# Mutating a minibinder against a spore coat protein U/FanG domain

The starting design was a 65-residue minibinder with two helices and three strands, set against a spore coat protein U/FanG domain-containing protein from Erythrobacteraceae.

Target sequence: MQVGAQVEGRCSVSTTDMAFGVLDTKNVTRVDTNATVSVSCAGLLTFFRLTMDWGQNASGEQRRIKNASNDYLPYEVYRNNNRTQRWGQRNSESRTGVILLGIGNEDFEAYGRLSGITPSTPKGRYTDQLTVTITF

Starting binder: DDPEVERVARAIRARLDRFDPSWRIRAERDDGGRVIIYMRVGDRRPRYVLTPEQFERLRAALARQ

Predicted complex (target, then binder):
């Protein structure tokens, strides 16, 4: 049985995986997909901020997924559906929320984009680990 | 002009100031007795509609602070 929660002070944060799927590199150059970040807080009134790091395979601030042979593909995570505002570590790149009366949770859609796929892209399973941090 | 709503709004404002003093709040009671809380939190403007019971829970909890 797998039970997962991340508790940060008075809140818990959970995420879904951002899965770009199985890709046929002959027909695909870019893939968009989503994940959900869910925040639940027990307090009466909680203001919070959500930041995301650059992942374990980044080049500077360029997020990348990696296969076992150290081939990389760039990806990005955005705060908006139009994918113009990245979700990052700075306050200006963060999402903010409030939970009142401790009821329910706030869901934040994370908008992902994988790019750089060519017919020459090496095969394999590409992954990255991205950490969401809640601050108060 | 509802003094209880004003007290609650000030209490929430104090918490909001500790987090980010540029954010804003106001509250009002509607014709049906519900309390509407408006906030400007970063680039979001959430709105909460509280039943009288929910408002009393909020008021009582804030008074304990």
């Amino acid at each position: 049985m797998q039970v997962g929660a991340q508790v940060e002070g008075r809140c818990s944060v959970s995420t879904t995986d951002m899965a770009f799927g199985v890709l046929d590199t002959k027909n695909v150059t870019r893939v968009d997909t989503n994940a959900t970040v869910s925040v639940s807080c027990a307090g009466l009134l909680t203001f919070f901020r959500l930041t995301m790091d650059w992942g374990q395979n980044a080049s500077g601030e360029q997020r990348r997924i990696k296969n076992a042979s150290n081939d990389y593909l760039p990806y990005e995570v955005y705060r908006n559906n139009n994918r113009t505002q990245r979700w990052g570590q700075r306050n200006s790149e963060s999402r903010t929320g409030v939970i009142l009366l401790g009821i329910g949770n706030e869901d934040f859609e994370a908008y992902g984009r994988l790019s750089g796929i060519t017919p020459s892209t090496p095969k394999g399973r590409y992954t990255d680990q991205l950490t969401v941090t809640i601050t108060f | 002009d509802d003094p209880e709503v004003e007290r609650v709004a000030r209490a929430i404002r104090a918490r909001l100031d500790r987090f980010d003093p540029s954010w804003r709040i106001r509250a009002e009671r509607d014709d049906g007795g519900r309390v509407i809380i408006y906030m400007r939190v970063g680039d979001r403007r959430p709105r909460y509609v509280l039943t009288p019971e929910q408002f009393e829970r909020l008021r009582a909890a804030l008074a304990r602070q």

The binder's first helix lay across target Leu45, Phe47 and Phe48, and in the following loop Asp20 formed a salt bridge with target Arg49. Its third strand hydrogen-bonded to the backbone of target Thr96 and Val98, while its second helix covered target Leu44, Leu100 and Leu101.

All structures and binding outcomes here came from computer prediction, not from experiments. Every mutation was in the binder, and each variant was compared with the parent sequence, the best design up to that point.

## Leu16Phe

Leu16Phe ranked about level with the parent sequence. Both side chains packed against target Phe47 from the first helix, so this spot apparently accepted either large hydrophobic group. The mutation was not kept.

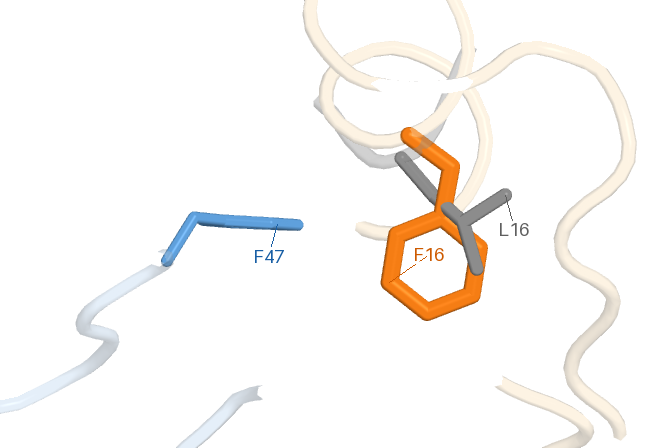
Leu16Phe beside target Phe47, with the old side chain gray, the new one orange and target residues blue. The close-ups each come from a single predicted structure, whose polar contacts are dashed; the text goes by what most predictions agree on, which may be fewer bonds.

## Arg15Ala + Phe19Pro + Ala27Val + Val41Ser

This combination underperformed in silico and was dropped. It could not be placed reliably on the target. Phe19 had contacted target Phe47, Phe48 and Phe136, whereas the other replaced residues contributed little contact. A helix-disrupting proline was a plausible cause, though this variant did not isolate it.

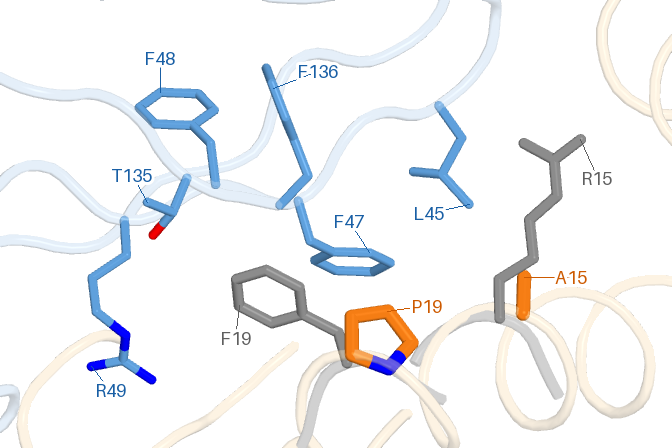
Phe19Pro and Arg15Ala laid onto the earlier pose, near target Leu45, Phe47 and Phe48.

## Arg44Gly

Arg44Gly left the ranking essentially unchanged and was not adopted. The third strand lost its salt bridge to target Glu106 and its hydrogen bond to the backbone of target Thr96. Binder Trp23 gained contacts with target Thr96, Gly97 and Val98, perhaps compensating.

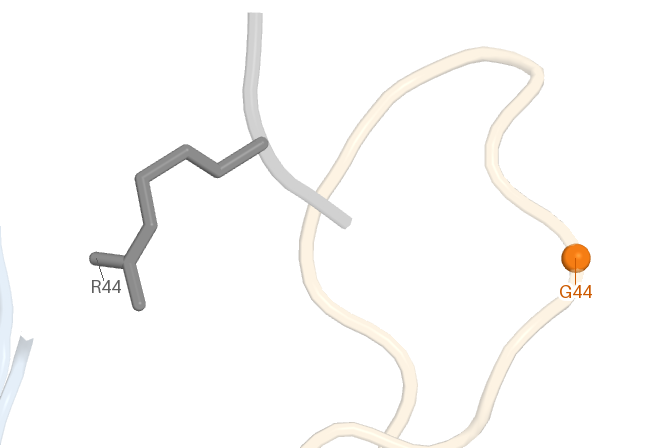
Arg44Gly, with no target residue close enough to be drawn.

## Gln54Glu

Gln54Glu was neither superior nor inferior by the score, so the parent sequence stayed. Both residues rested on target Leu101 from the second helix, a contact that seemed indifferent to the added charge.

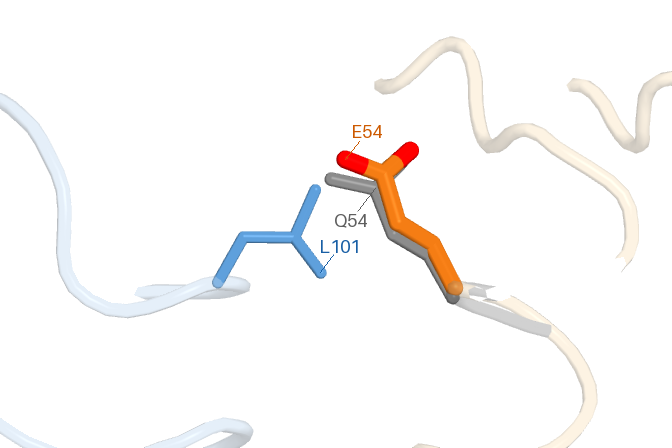
Gln54Glu beside target Leu101.

## Arg44Phe

Arg44Phe ranked worse and was discarded. Phenylalanine could not replace the salt bridge to target Glu106, and the binding pose became uncertain. Since glycine had been tolerated, the rigid ring was a likelier problem than the missing charge.

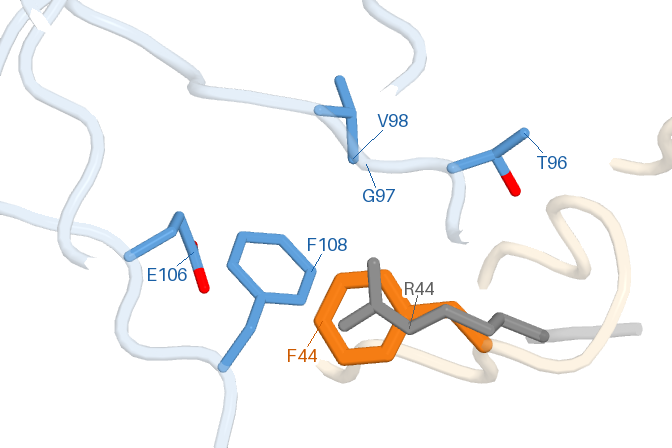
Arg44Phe with target Thr96, Glu106 and Phe108.

## Ala9Leu + Arg15Ala + Ala27Val + Arg40Gly

These mutations together performed like the parent sequence in silico and were not kept. Positions 9, 27 and 40 had no consistent target contact before or after. In the first helix, Arg15 had grazed target Leu45, while Ala15 met target Phe47. Tolerance of Arg15Ala and Ala27Val here strengthened the earlier suspicion of proline.

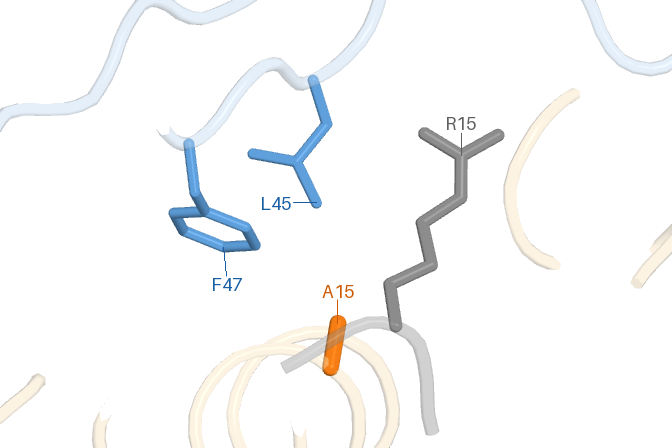
Arg15Ala near target Leu45 and Phe47.

## Phe19Leu

Phe19Leu ranked far better and became the parent sequence. At the end of the first helix, leucine kept the contact with target Phe47, traded target Phe48 and Phe136 for Arg49 and Thr96, and made a backbone hydrogen bond to that arginine. Binder Asp20 exchanged its salt bridge for a hydrogen bond to target Thr96. The smaller, branched side chain may have let the helix seat more comfortably against the target's strands.

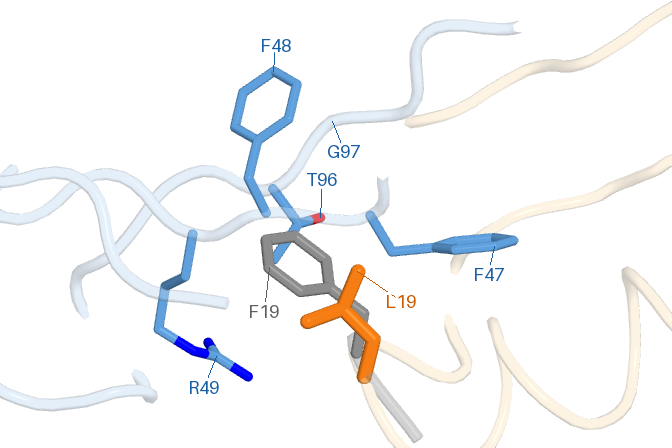
Phe19Leu among target Phe47, Arg49 and Thr96.

## Arg15Ala + Leu19Pro + Tyr48Phe + Gln54Glu

This variant was expected to be a much weaker binder and was rejected. No dependable pose emerged. Leu19 had engaged target Phe47, Arg49 and Thr96, and Tyr48 had engaged target Val98 and Leu100. Arg15Ala and Gln54Glu had been tolerated earlier, which pointed toward the proline or the lost tyrosine hydroxyl without separating them.

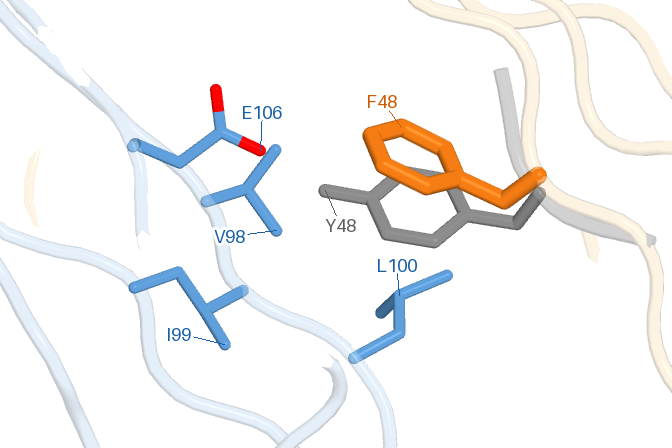
Tyr48Phe laid onto the earlier pose, near target Val98, Leu100 and Glu106.

## Pro46Gln

With Pro46Gln the modelled interface improved, and the mutation was carried forward. Proline in the third strand had only brushed target Glu106. Glutamine packed against it and hydrogen-bonded to the backbone of target Val98, while binder Tyr48 gained a bond to the backbone of target Leu100. An amide, able to both donate and accept hydrogen bonds, probably suited this exposed strand edge.

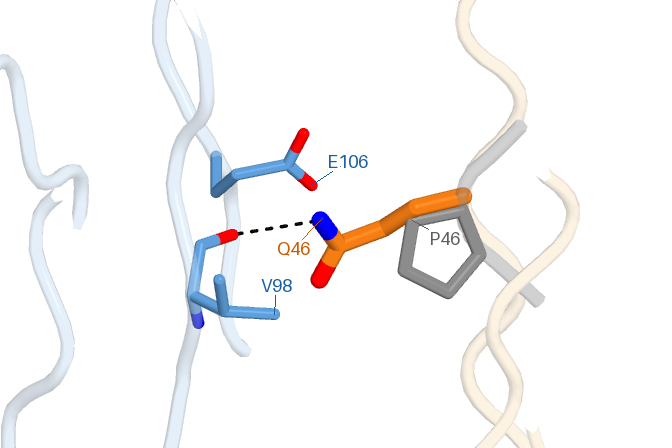
Pro46Gln with target Val98 and Glu106.

## Ile25Val + Val41Ser + Ala60Glu + Ala61Leu

This set made no appreciable difference to the ranking and was set aside. The new residues at 25, 41 and 60 had no lasting target contact. In the second helix, Leu61 lay on target Leu44 as alanine had, while binder Leu62 lost contact with target Leu45.

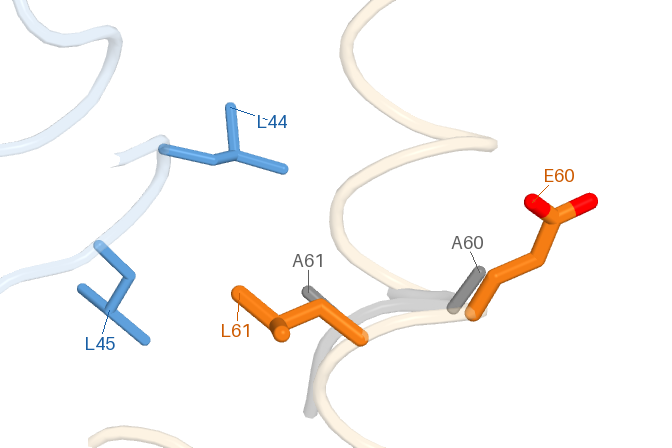
Ala61Leu and Ala60Glu near target Leu44 and Leu45.

## Gln46Met

Gln46Met was inferior by the score, so glutamine stayed. Methionine lost the hydrogen bond to the backbone of target Val98 and scarcely reached target Glu106. Backbone contacts made by binder Arg44 and Tyr48 also slipped, suggesting that similar length could not substitute for the amide.

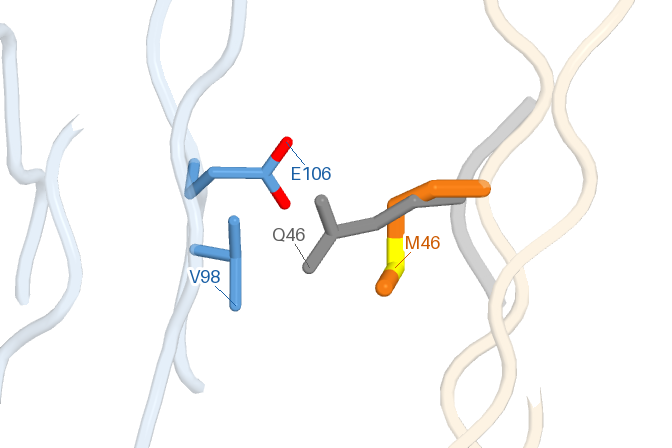
Gln46Met with target Val98 and Glu106.

## Arg44Trp

With Arg44Trp the modelled interface deteriorated sharply, and the parent sequence stood. Arginine, despite sitting near the like-charged target Arg95, had paired with target Glu106 and bonded to the backbone of target Asp107. Tryptophan only packed against target Glu106 and Phe108, and binder Gln46 lost its hydrogen bond. As with phenylalanine, a bulky ring seemed to disturb the strand's fit.

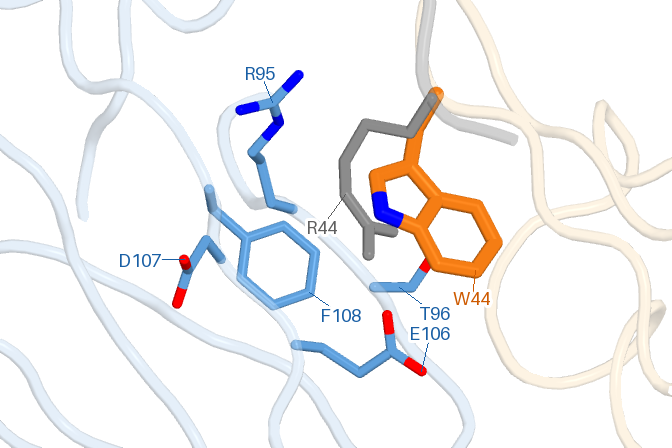
Arg44Trp among target Arg95, Glu106, Asp107 and Phe108.

## Leu62Phe

Leu62Phe ranked much the same and was not retained. Either side chain covered target Leu45 from the second helix, but with phenylalanine, binder Leu58 lost touch with target Leu100 and binder Ala61 with target Leu44.

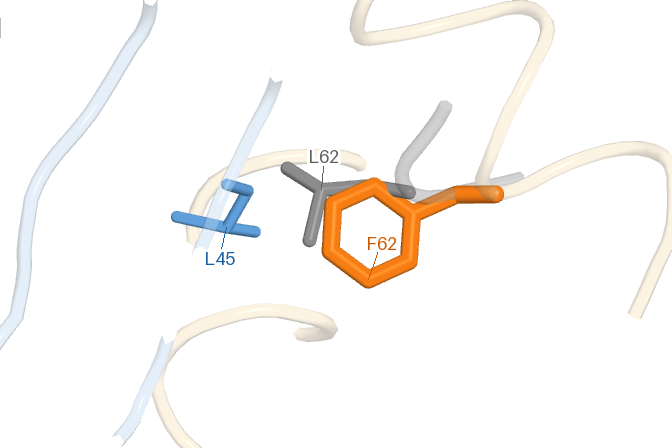
Leu62Phe beside target Leu45.

## Leu19Pro

Leu19Pro underperformed badly in silico and was discarded. Leucine's packing and its backbone hydrogen bond to target Arg49 gave way to an unresolved pose. Proline lacks a backbone NH and strains helices, and its effect alone was enough to account plausibly for both earlier combinations containing it.

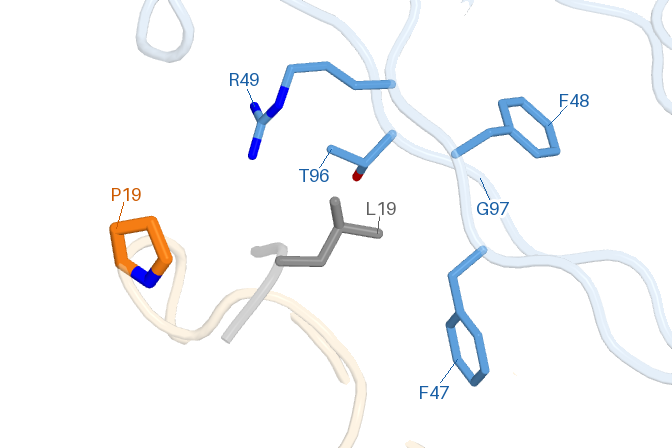
Leu19Pro laid onto the earlier pose, near target Phe47, Arg49 and Thr96.

## Gln46Glu

Gln46Glu was expected to be a weaker binder and was not adopted. The hydrogen bond to the backbone of target Val98 disappeared, and a negative charge now sat beside target Glu106. Repulsion probably contributed, although the methionine result suggested that losing the amide was costly in itself.

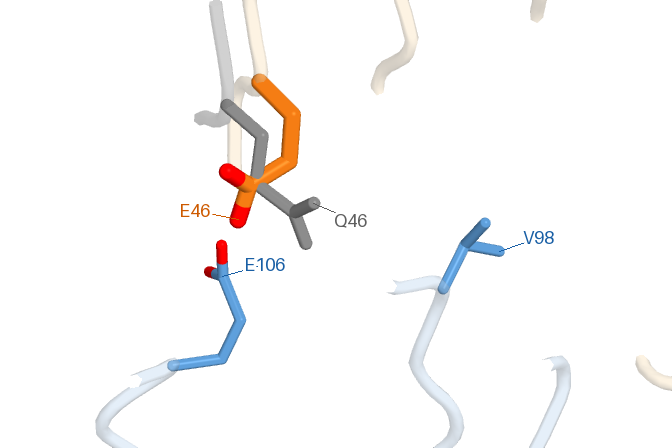
Gln46Glu with target Val98 and Glu106.

## Leu16Ala

Leu16Ala ranked far worse, so leucine remained. Alanine still touched target Phe47 but no longer reached target Val98. Given that phenylalanine had been tolerated, the position probably needed hydrophobic bulk to fill the space between the helix and the target.

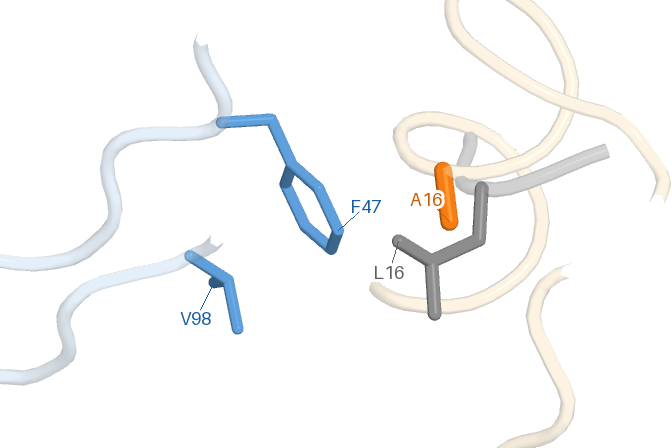
Leu16Ala with target Phe47 and Val98.

## Met39Val

The modelled interface deteriorated with Met39Val, which was dropped. From the second strand, methionine had spanned target Val98 and Leu100, whereas valine met only the former. The shorter side chain likely left this hydrophobic surface less well covered.

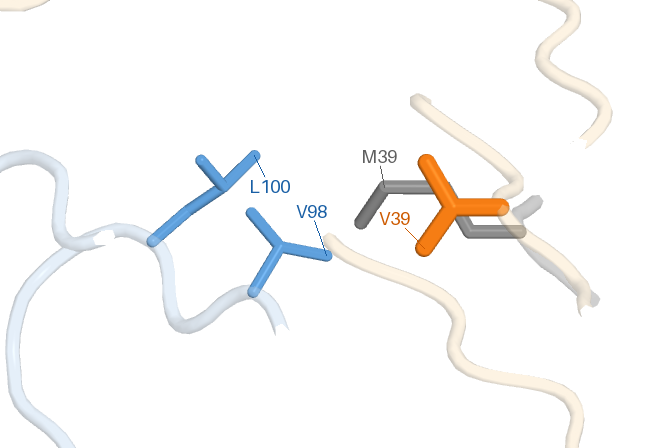
Met39Val with target Val98 and Leu100.

## Tyr48Ser + Ala60Glu + Ala61Leu + Leu62Phe

This combination outperformed the parent sequence in silico and replaced it. Ser48 gave up tyrosine's hydrogen bonds to the backbone of target Val98 and Leu100, keeping only a glancing contact with the latter. In the second helix, Leu61 covered target Leu44 and Leu45, Phe62 lay on target Leu45, Leu58 gained target Leu44, and Glu60 made no regular contact.

Fuller coverage of these leucines may have outweighed the lost bonds. The helix mutations had brought no gain in earlier variants and Tyr48Ser was never tried alone, so no single mutation could be credited.

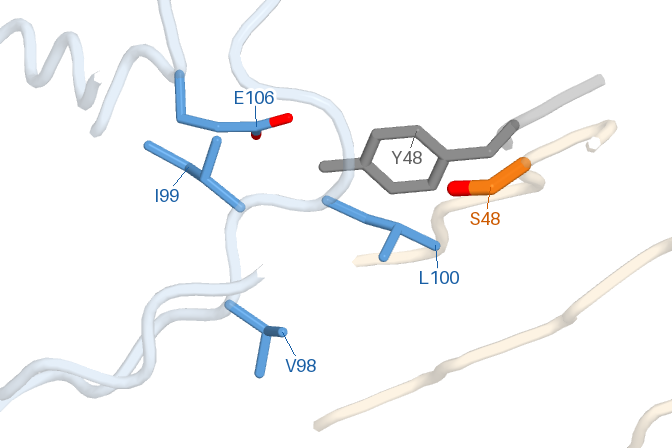
Tyr48Ser near target Val98, Leu100 and Glu106.

## Leu19Phe

Leu19Phe was inferior by the score and was not kept. Phenylalanine preserved leucine's contacts, including the backbone hydrogen bond to target Arg49, and added target Phe48, so local contacts did not explain the decline. Binder Ile12 lost target Phe47 and binder Leu58 lost target Leu44, hinting that the ring shifted the whole binder.

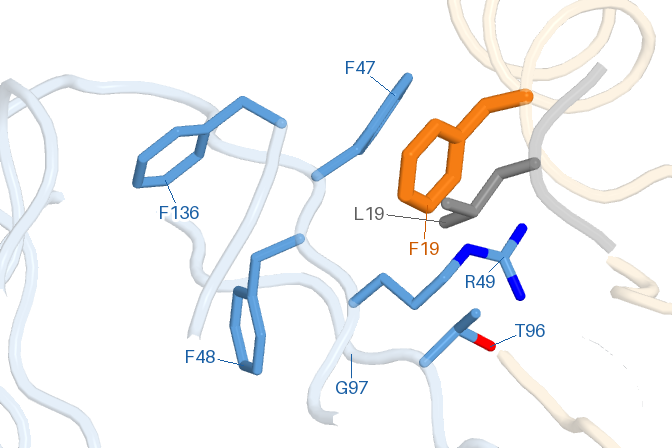
Leu19Phe among target Phe47, Phe48, Arg49 and Thr96.

## The final design and what the target wants

The best design carried Phe19Leu + Pro46Gln + Tyr48Ser + Ala60Glu + Ala61Leu + Leu62Phe. It ranked far better than the start, with a confidently predicted interface.

Final binder: DDPEVERVARAIRARLDRLDPSWRIRAERDDGGRVIIYMRVGDRRQRSVLTPEQFERLRELFARQ

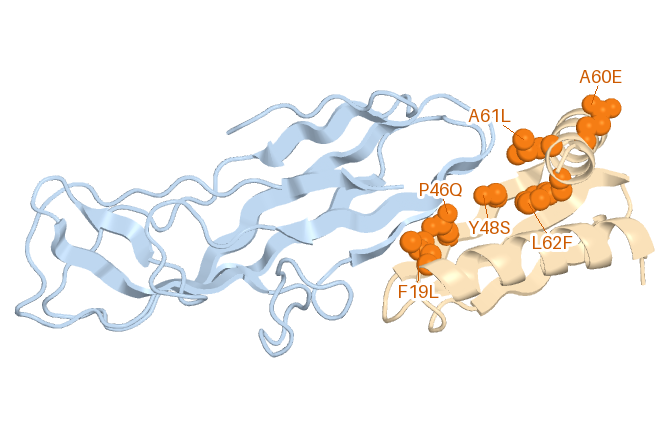
The final complex, with the target pale blue, the binder pale orange and side chains that differ from the start as orange spheres.

The predictions favored hydrophobic coverage of target Phe47 and Val98, with a large nonpolar side chain at binder position 16, methionine over valine at 39, and leucine over phenylalanine at 19. Binder Ile12 and Arg15 added packing on target Phe47, while binder Asp20 and Trp23 hydrogen-bonded to target Thr96. Across target Leu44 and Leu45, large hydrophobic residues at binder positions 58, 61 and 62 were favored as part of a combination that included serine at 48.

Along the target's strand edge, the predictions preferred a neutral amide at binder position 46, bonding to the backbone of target Val98. Arginine at binder position 44 complemented target Glu106, although glycine was tolerated there in the starting design. The choices to avoid, by these predictions, were proline at binder position 19, alanine at 16, aromatic rings at 44, and proline, methionine or glutamate at 46.